# Mutations in a minibinder against a Helicobacter DUF2190 family protein

Target, a DUF2190 family protein from Helicobacter: MFQDEVRATQALGVAGEPSKAIHSYYNTFAGLASDDNVKFGGFVFSSTDANAKEFEAVGANGGNILGICIKDRAFYGNGVSAAVPKGMPITICNAGNVYIETEKVAKRGQSVEVDTTTGEVTFADAAGANASGWYVVVGNATAAKGVIEISTAKL

Starting binder: HDGYMSLEESRRRAHMFSDHFLRDDVRRGKINRRKARRIRRKFRRAVRGRRFKDGVEIAEAVVDFIRQN

The two are predicted to dock like this:
């Protein structure tokens, strides 16, 4: 039985949260969720719409990888869902350490790969064509689903 | 309805957007916190009574206002 047991003590963090106190090596910038595919702990991309403004970001069918949409407690309280409504402001992190949730096995040192069309994240032992510039710092061992820590820099 | 957000929702989102973008500028060293507070007050006054269509219009207004001040 897991209430008294193991699962709560194994939780690493909440997807989309910075894993370390924000300090000088974190880089974040403001943006606008321009589609319905943005979520906390998910990658966001530049919009490919010909009329898109520079601050617009999408969670699928995107252009350049911008970073990860992080949950900024200054603007969002507890109980906010992972999905970010279209039209809302977001904080995008392109340097730092962030927790993300994945259903795939991820191991320390793997390159975080992201498909800008689907927003799907995969993990590879070497950076490939879809490399995000993020790497796994703390993986999820053999569990299929779990929270991992990823970083743009070594710990 | 005319395709605009209510005045209350427009104000709520405009304040949220301006706080996001101003904090970003402070963190990046583009402005200091005193100037950010001044711009925030000016922006909130400037958009009092204004209804917006969507988040893009709000974000554009915020970015333009910060750039001008």
């Amino acid at each position: 039985m897991f209430q008294d047991e193991v699962r709560a003590t194994q939780a690493l963090g909440v997807a989309g949260e910075p894993s370390k106190a924000i300090h000088s090596y974190y880089n974040t910038f403001a943006g606008l969720a321009s589609d319905d595919n943005v979520k906390f702990g998910g990658f966001v991309f530049s919009s490919t719409d010909a009329n898109a403004k520079e601050f617009e970001a999408v969670g699928a069918n995107g252009g350049n990888i911008l970073g990860i949409c992080i949950k900024d407690r200054a603007f969002y309280g507890n109980g906010v869902s992972a999905a970010v409504p279209k039209g809302m402001p977001i904080t995008i992190c392109n340097a730092g350490n962030v927790y993300i949730e994945t259903e795939k096995v991820a191991k320390r040192g793997q390159s975080v790969e992201v498909d800008t069309t689907t927003g799907e994240v995969t993990f590879a032992d070497a950076a490939g064509a879809n490399a995000s510039g993020w790497y796994v710092v703390v993986g999820n061992a053999t569990a299929a689903k779990g929270v991992i820590e990823i970083s743009t820099a070594k710990l | 309805h005319d395709g605009y957000m209510s005045l209350e929702e427009s104000r709520r989102r405009a304040h949220m957007f301006s706080d996001h973008f101003l904090r970003d500028d402070v963190r990046r060293g583009k402005i200091n916190r005193r100037k950010a507070r001044r711009i925030r007050r000016k922006f909130r006054r400037a958009v009092r009574g204004r209804r917006f269509k969507d988040g893009v219009e709000i974000a554009e207004a915020v970015v333009d206002f910060i750039r001008q001040n």

All structures and binding outcomes described here are computed predictions rather than measurements.

## Step 1: R13I/H20F

In a word, the prediction for R13I/H20F is "better". In binder helix 1, Ile13 rests against target Met88, as arginine did. Phe20 keeps the histidine's contacts with target Phe75 and Pro89 and adds Asp72 and Ile90. Greater hydrophobicity may suit this largely nonpolar patch, though the step does not separate the mutations. Both enter the parent sequence, the best design so far, on which each step builds.

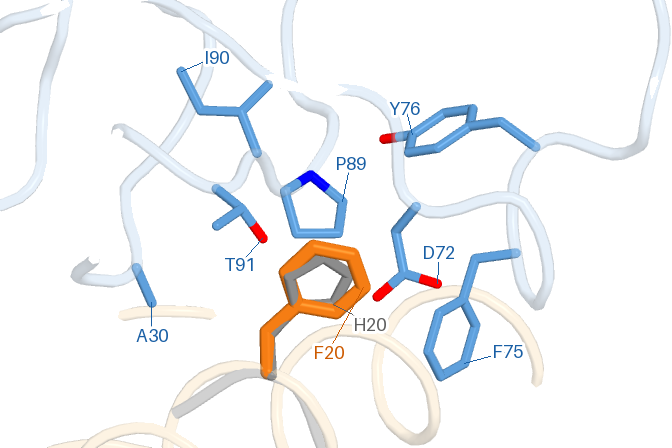
H20F near target Asp72, Phe75, Pro89 and Ile90, with the old side chain gray, the new one orange and target residues blue. Only one of the repeated predictions is pictured each time, with dashes for its possible hydrogen bonds; only those that persist from model to model count as bonds in the text.

## Step 2: F20L/R28Q

F20L/R28Q is predicted to be favorable for binding. Leu20 retains target Phe75 and Pro89 but gives up Asp72 and Ile90. Gln28 loses the arginine's hydrogen bond to the target Thr28 backbone, while binder Asp24 gains one to the target Ala30 backbone. Leucine may let the helix settle more comfortably, but the credit cannot be divided. Both mutations are carried forward.

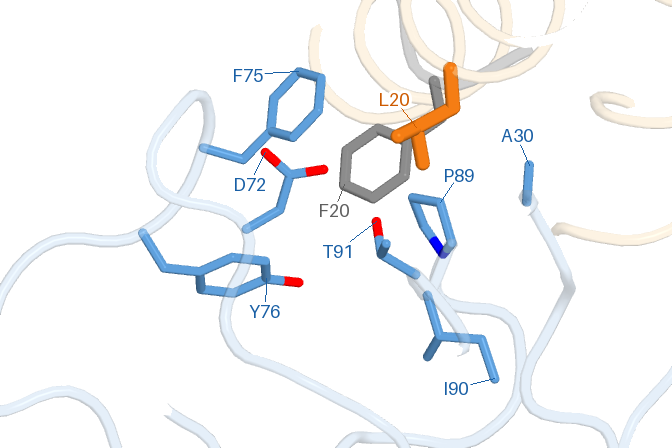
F20L beside target Asp72, Phe75, Pro89 and Ile90.

## Step 3: I13R

The I13R mutant is expected to bind less avidly than the parent sequence. The restored arginine still touches target Met88 and adds a hydrogen bond to the Gly87 backbone. That bond may not repay the cost of partly burying a charge beside methionine. Ile13 stays.

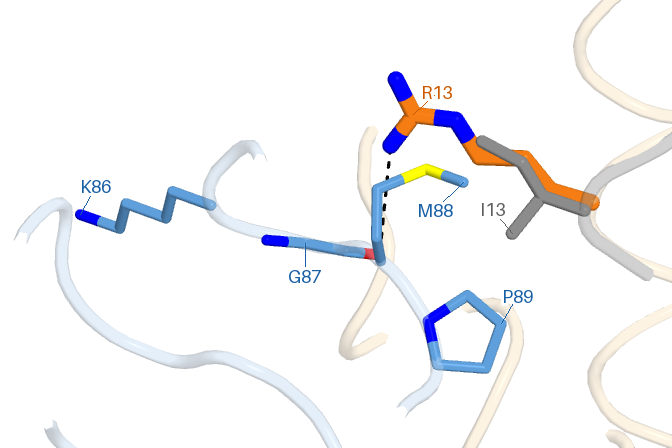
I13R beside target Gly87 and Met88.

## Step 4: F17N/V56M

Predicted binding after F17N/V56M is about the same. Asn17 keeps target Pro89 but loses the phenylalanine's contact with Leu32. In helix 3, Met56 preserves the valine's contacts with target Leu32 and Phe55 and also reaches target Glu56. A loss and a gain may cancel, or both may matter little. Neither mutation is kept.

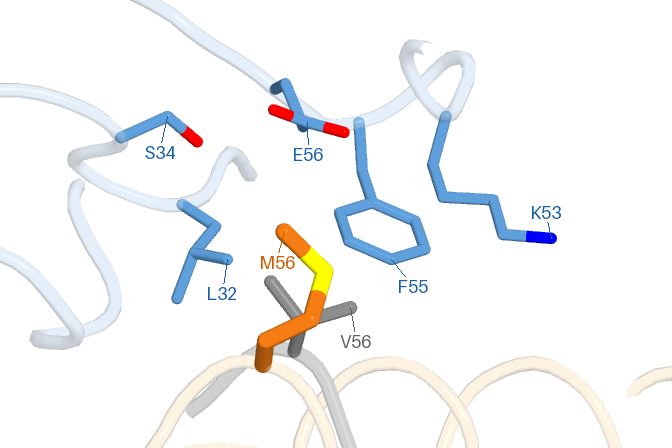
V56M among target Leu32, Phe55 and Glu56.

## Step 5: R12M

With R12M in this binder, computed binding stays put. Arg12 only grazes target Met88, and methionine finds no lasting partner, suggesting that this helix 1 position is peripheral. The parent sequence is unchanged.

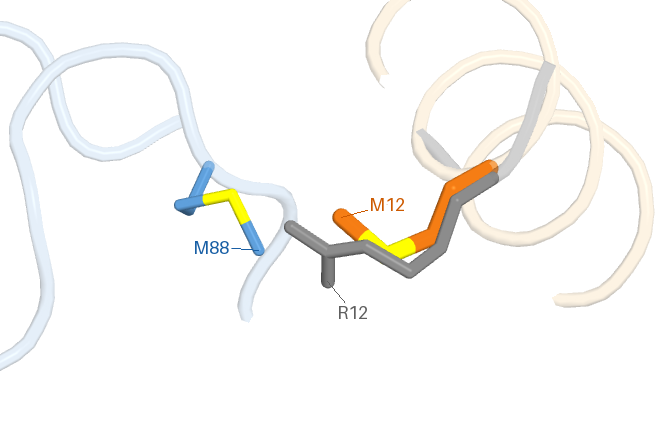
R12M and target Met88.

## Step 6: R23K

The R23K variant is predicted to show weaker binding than the parent sequence. Both side chains form a salt bridge from helix 1 to target Asp72, so the contacts alone do not explain the drop. Arginine's longer reach and flat guanidinium group may pair better with the carboxylate. Arg23 stays.

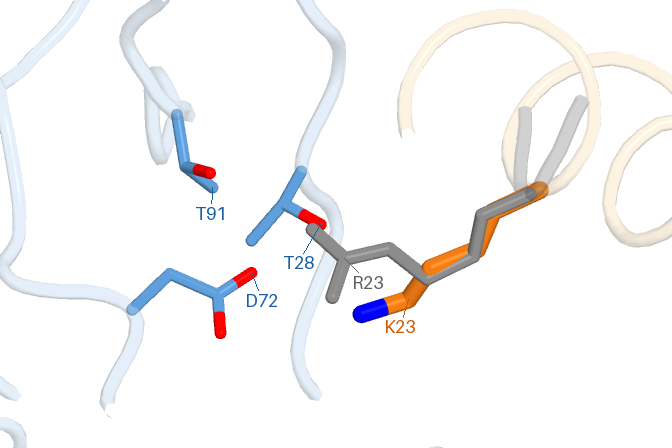
R23K near target Thr28, Asp72 and Thr91.

## Step 7: L20V/R23Y

The one-word forecast for L20V/R23Y is "worse". Val20 touches target Phe75 and Pro89, as leucine does, but Tyr23 loses the bridge to target Asp72 and makes no stable contact in its place. The missing charge pair is a likely cause, although the smaller valine may contribute. Both mutations are dropped.

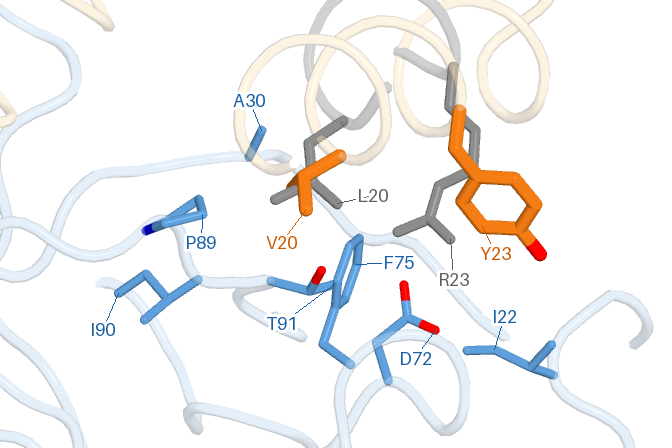
L20V/R23Y near target Asp72, Phe75 and Pro89.

## Step 8: R12Q/L20F

R12Q/L20F is modelled as unfavorable. Gln12 loses a marginal contact with target Met88. Phe20 spreads beyond target Phe75 and Pro89 to Ala30, Ile90 and Thr91, but binder Ile13 and Met16 both leave target Met88, and Met16 also leaves target Pro89. The larger ring may lever this stretch of helix away. Neither mutation is retained.

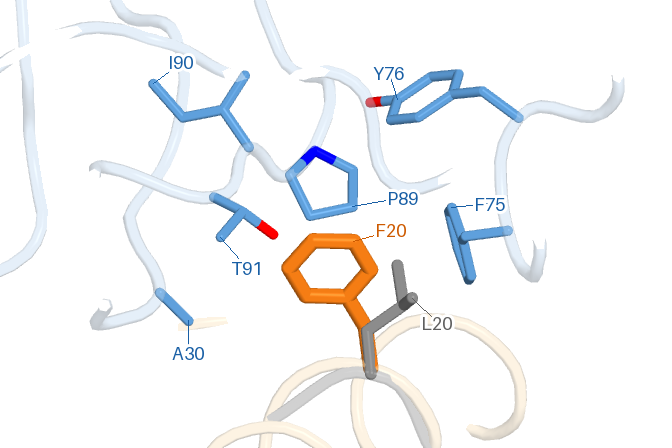
L20F near target Ala30, Phe75, Pro89, Ile90 and Thr91, with the old binder laid onto the new pose.

## Step 9: R23N

The R23N mutant is expected to bind less tightly than the parent sequence. Short, neutral asparagine has no persistent contact with the target, and loss of the salt bridge to target Asp72 probably explains the decline. Arg23 is kept.

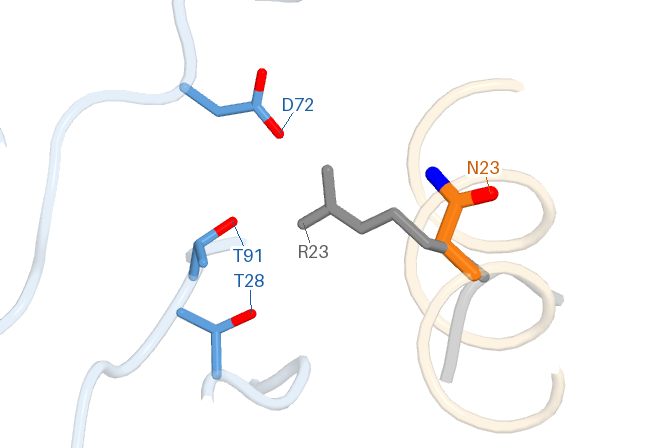
R23N near target Thr28, Asp72 and Thr91.

## Step 10: V56E/E60D

Computed binding after V56E/E60D is weaker. Both helix 3 positions lose contact with target Phe55. Binder Glu56 still touches target Leu32 but lies close to target Glu56, where like charges presumably repel. Asp60 keeps the glutamate's salt bridge to target Lys53 but no longer lies against that residue. Either mutation could be costly, and neither is kept.

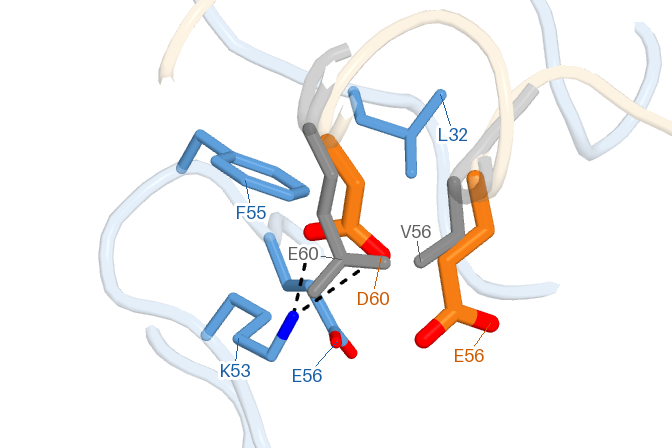
V56E/E60D among target Leu32, Lys53, Phe55 and Glu56.

## Step 11: M16Y/L20F

When M16Y/L20F is introduced, predicted binding goes down. Tyr16 holds target Phe75 and Pro89 but lacks the methionine's contact with Met88. Phe20 adds target Ala30 and Ile90, while binder Ile13 also parts from target Met88. As in step 8, added bulk appears to disturb packing along the helix. The pair is discarded.

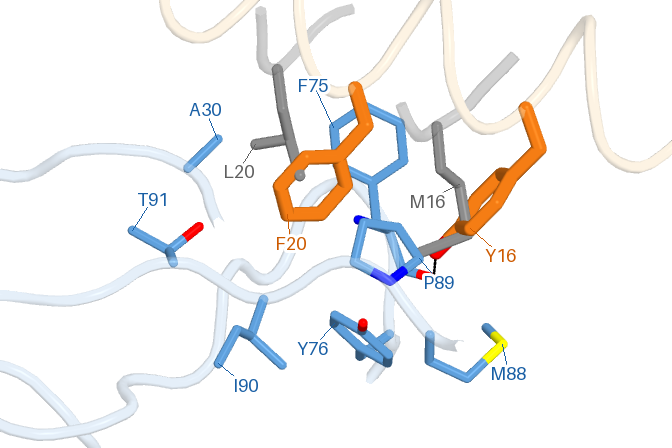
M16Y/L20F near target Phe75, Met88, Pro89 and Ile90.

## Step 12: V56R

The V56R variant is predicted to show stronger binding than the parent sequence. Arg56 gives up the valine's contact with target Phe55 but keeps Leu32, forms a salt bridge with target Glu56 and donates a hydrogen bond to the target Asn51 backbone. Binder Phe17 also regains target Met88. Arginine plausibly fits because its stem covers nonpolar surface while its tip meets polar partners. V56R joins the parent sequence.

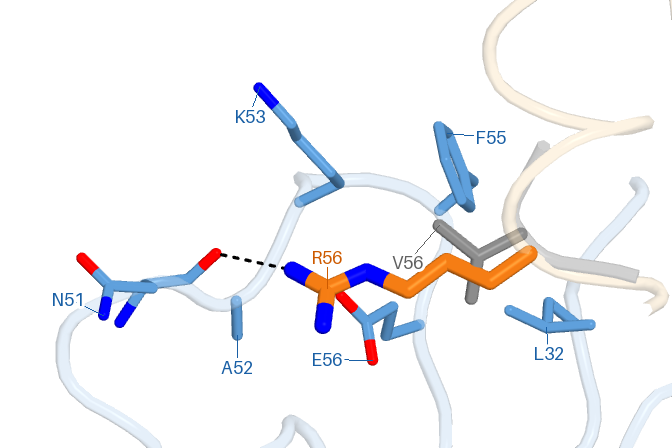
V56R among target Leu32, Asn51, Phe55 and Glu56.

## Step 13: R12H/R23H

Put briefly, the prediction for R12H/R23H is "far worse". His12 loses the faint contact with target Met88, and His23 trades the bridge to target Asp72 for contact with Phe75. Binder Arg27 also loses its hydrogen bond to target Thr28. Since position 12 tolerates methionine, R23H is the likelier cause. Neither mutation is adopted.

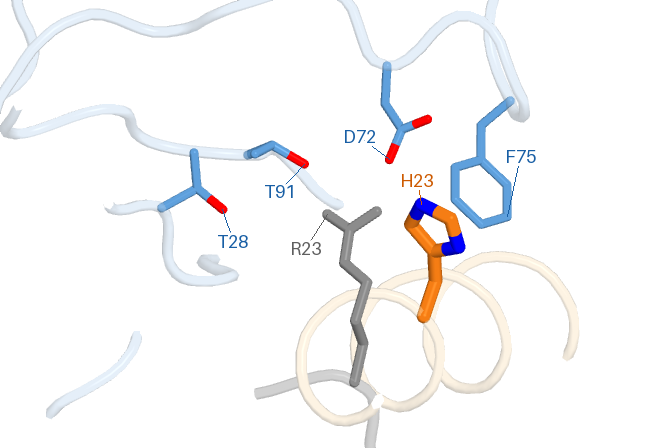
R23H near target Thr28, Asp72 and Phe75.

## Step 14: R23K

R23K, now alongside Arg56, is computed to be strongly unfavorable. Lysine again preserves the bridge to target Asp72, and binder Leu20 even gains target Ala30 and Ile90, so the contacts leave the large drop unexplained. Together with step 6, this suggests that positive charge alone is insufficient. Arg23 remains.

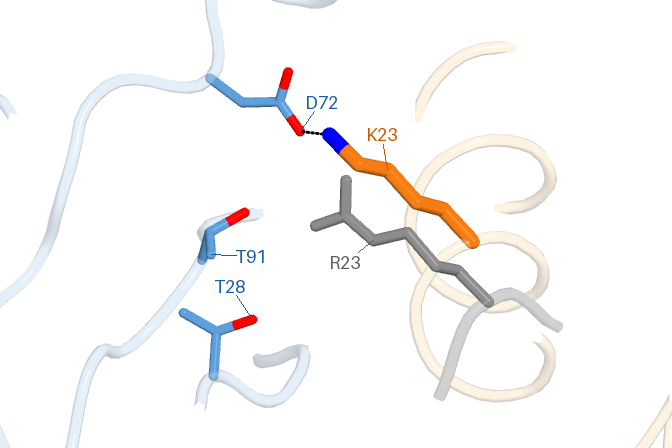
R23K with target Thr28, Asp72 and Thr91.

## Step 15: F21W/D24E

The F21W/D24E mutant is expected to bind much as the parent sequence does. Trp21 covers target Ala30 and Phe55, like phenylalanine. Glu24 stays against target Phe29 but replaces the aspartate's hydrogen bond to the Ala30 backbone with one to Thr28. These conservative mutations seem to offer comparable interactions, and they are not carried forward.

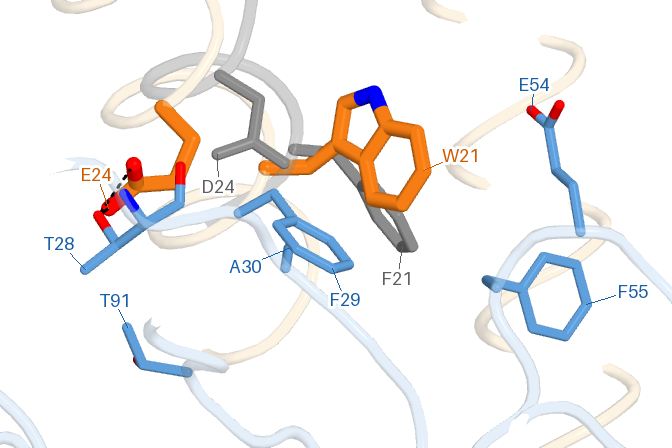
F21W/D24E near target Thr28, Phe29, Ala30 and Phe55.

## Step 16: L20F/R27Q

Modelled binding after L20F/R27Q is weaker. Phe20 adds target Asp72 and Ile90 to the leucine's contacts, and Gln27 keeps the arginine's hydrogen bond to target Thr28. The contacts offer no clear cause, though L20F also accompanies the declines in steps 8 and 11. Both mutations are set aside.

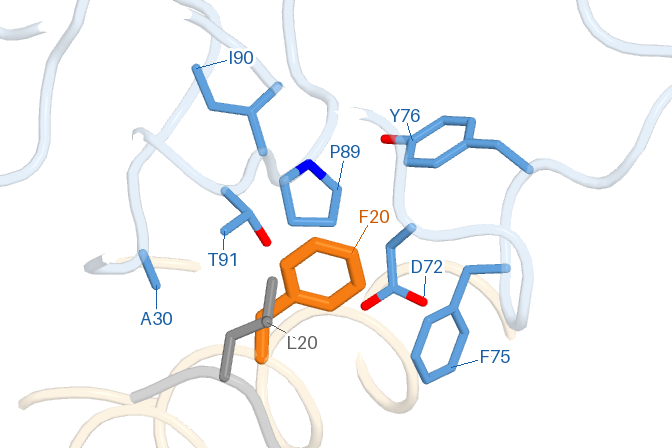
L20F beside target Asp72, Phe75, Pro89 and Ile90.

## Step 17: F21I/R56E

With F21I/R56E, predicted binding falls. Ile21 keeps target Ala30 but no longer reaches Phe55. Binder Glu56 touches target Phe55, yet loses the arginine's interactions with Leu32 and Asn51 and faces target Glu56 with a like charge. Repulsion and reduced aromatic packing may both contribute. The parent sequence stands.

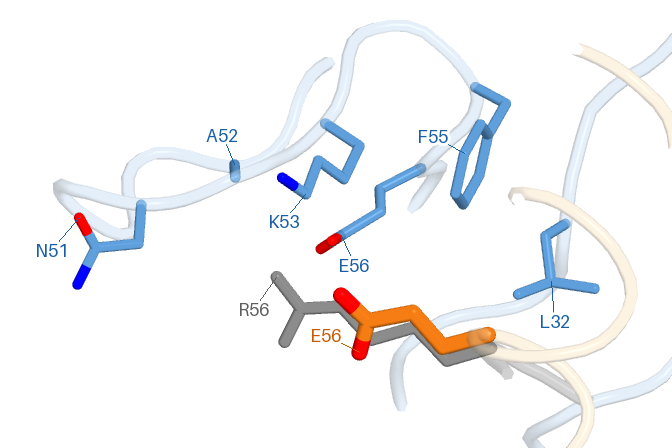
R56E among target Leu32, Asn51, Phe55 and Glu56.

## Step 18: F17W/E60N

The F17W/E60N variant is expected to show much weaker binding than the parent sequence. Trp17 retains target Leu32 and Pro89 but exchanges Met88 for Gly31. Asn60 loses target Phe55 and, although still touching Lys53, offers it no opposite charge. An oversized ring, the lost acid or both could be responsible. Neither mutation is kept.

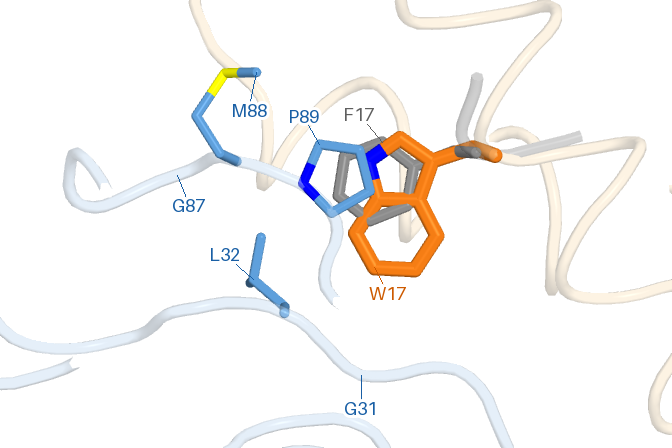
F17W among target Gly31, Leu32, Met88 and Pro89.

## Step 19: R23M/E60K

In a word, R23M/E60K is predicted to be worse. Met23 only brushes target Asp72, with no salt bridge, and Lys60 largely withdraws from target Lys53 and Phe55. Losing one charge pair and placing a lysine near another are both plausible penalties. The pair is not retained.

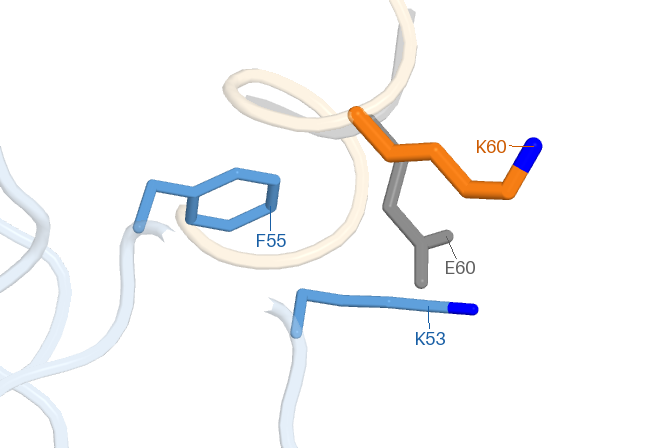
E60K beside target Lys53 and Phe55.

## Final design: R13I/H20L/R28Q/V56R

The best design is that of step 12. It is predicted to bind far better than the starting binder, and its interface is modelled with confidence.

Final binder: HDGYMSLEESRRIAHMFSDLFLRDDVRQGKINRRKARRIRRKFRRAVRGRRFKDGREIAEAVVDFIRQN

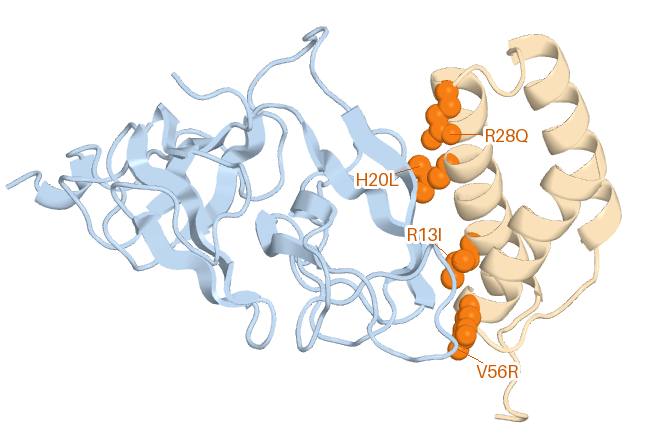
The final complex, with the target pale blue, the binder pale orange and the side chains that differ from the start as orange spheres.

## What the predictions favor

The predictions favor a nonpolar face on binder helix 1. Ile13, Met16, Phe17 and Leu20 together cover target Leu32, Phe75, Met88 and Pro89, with binder Asp19 also against Phe75. An aromatic ring at position 21 spans target Ala30 and Phe55. Isoleucine outperforms arginine at 13. Leucine appears preferable to phenylalanine at 20 despite touching less of the target, although that comparison always includes a second mutation.

Among polar contacts, the clearest preference is for binder Arg23 opposite target Asp72: every variant that replaces it fares worse, even with lysine. Binder Asp24 and Arg27 add hydrogen bonds to the target strand bearing Thr28 and Ala30.

On helix 3, the predictions favor Arg56, which pairs with target Glu56 and reaches the Asn51 backbone. Binder Ala59, Glu60 and Val63 lie against target Phe55, with Glu60 also meeting target Lys53.

The best-supported changes to avoid are replacing Arg23 and restoring arginine at 13. Paired mutations also argue, less directly, against an acid at 56, replacing Glu60, and larger aromatic side chains at 16, 17 or 20.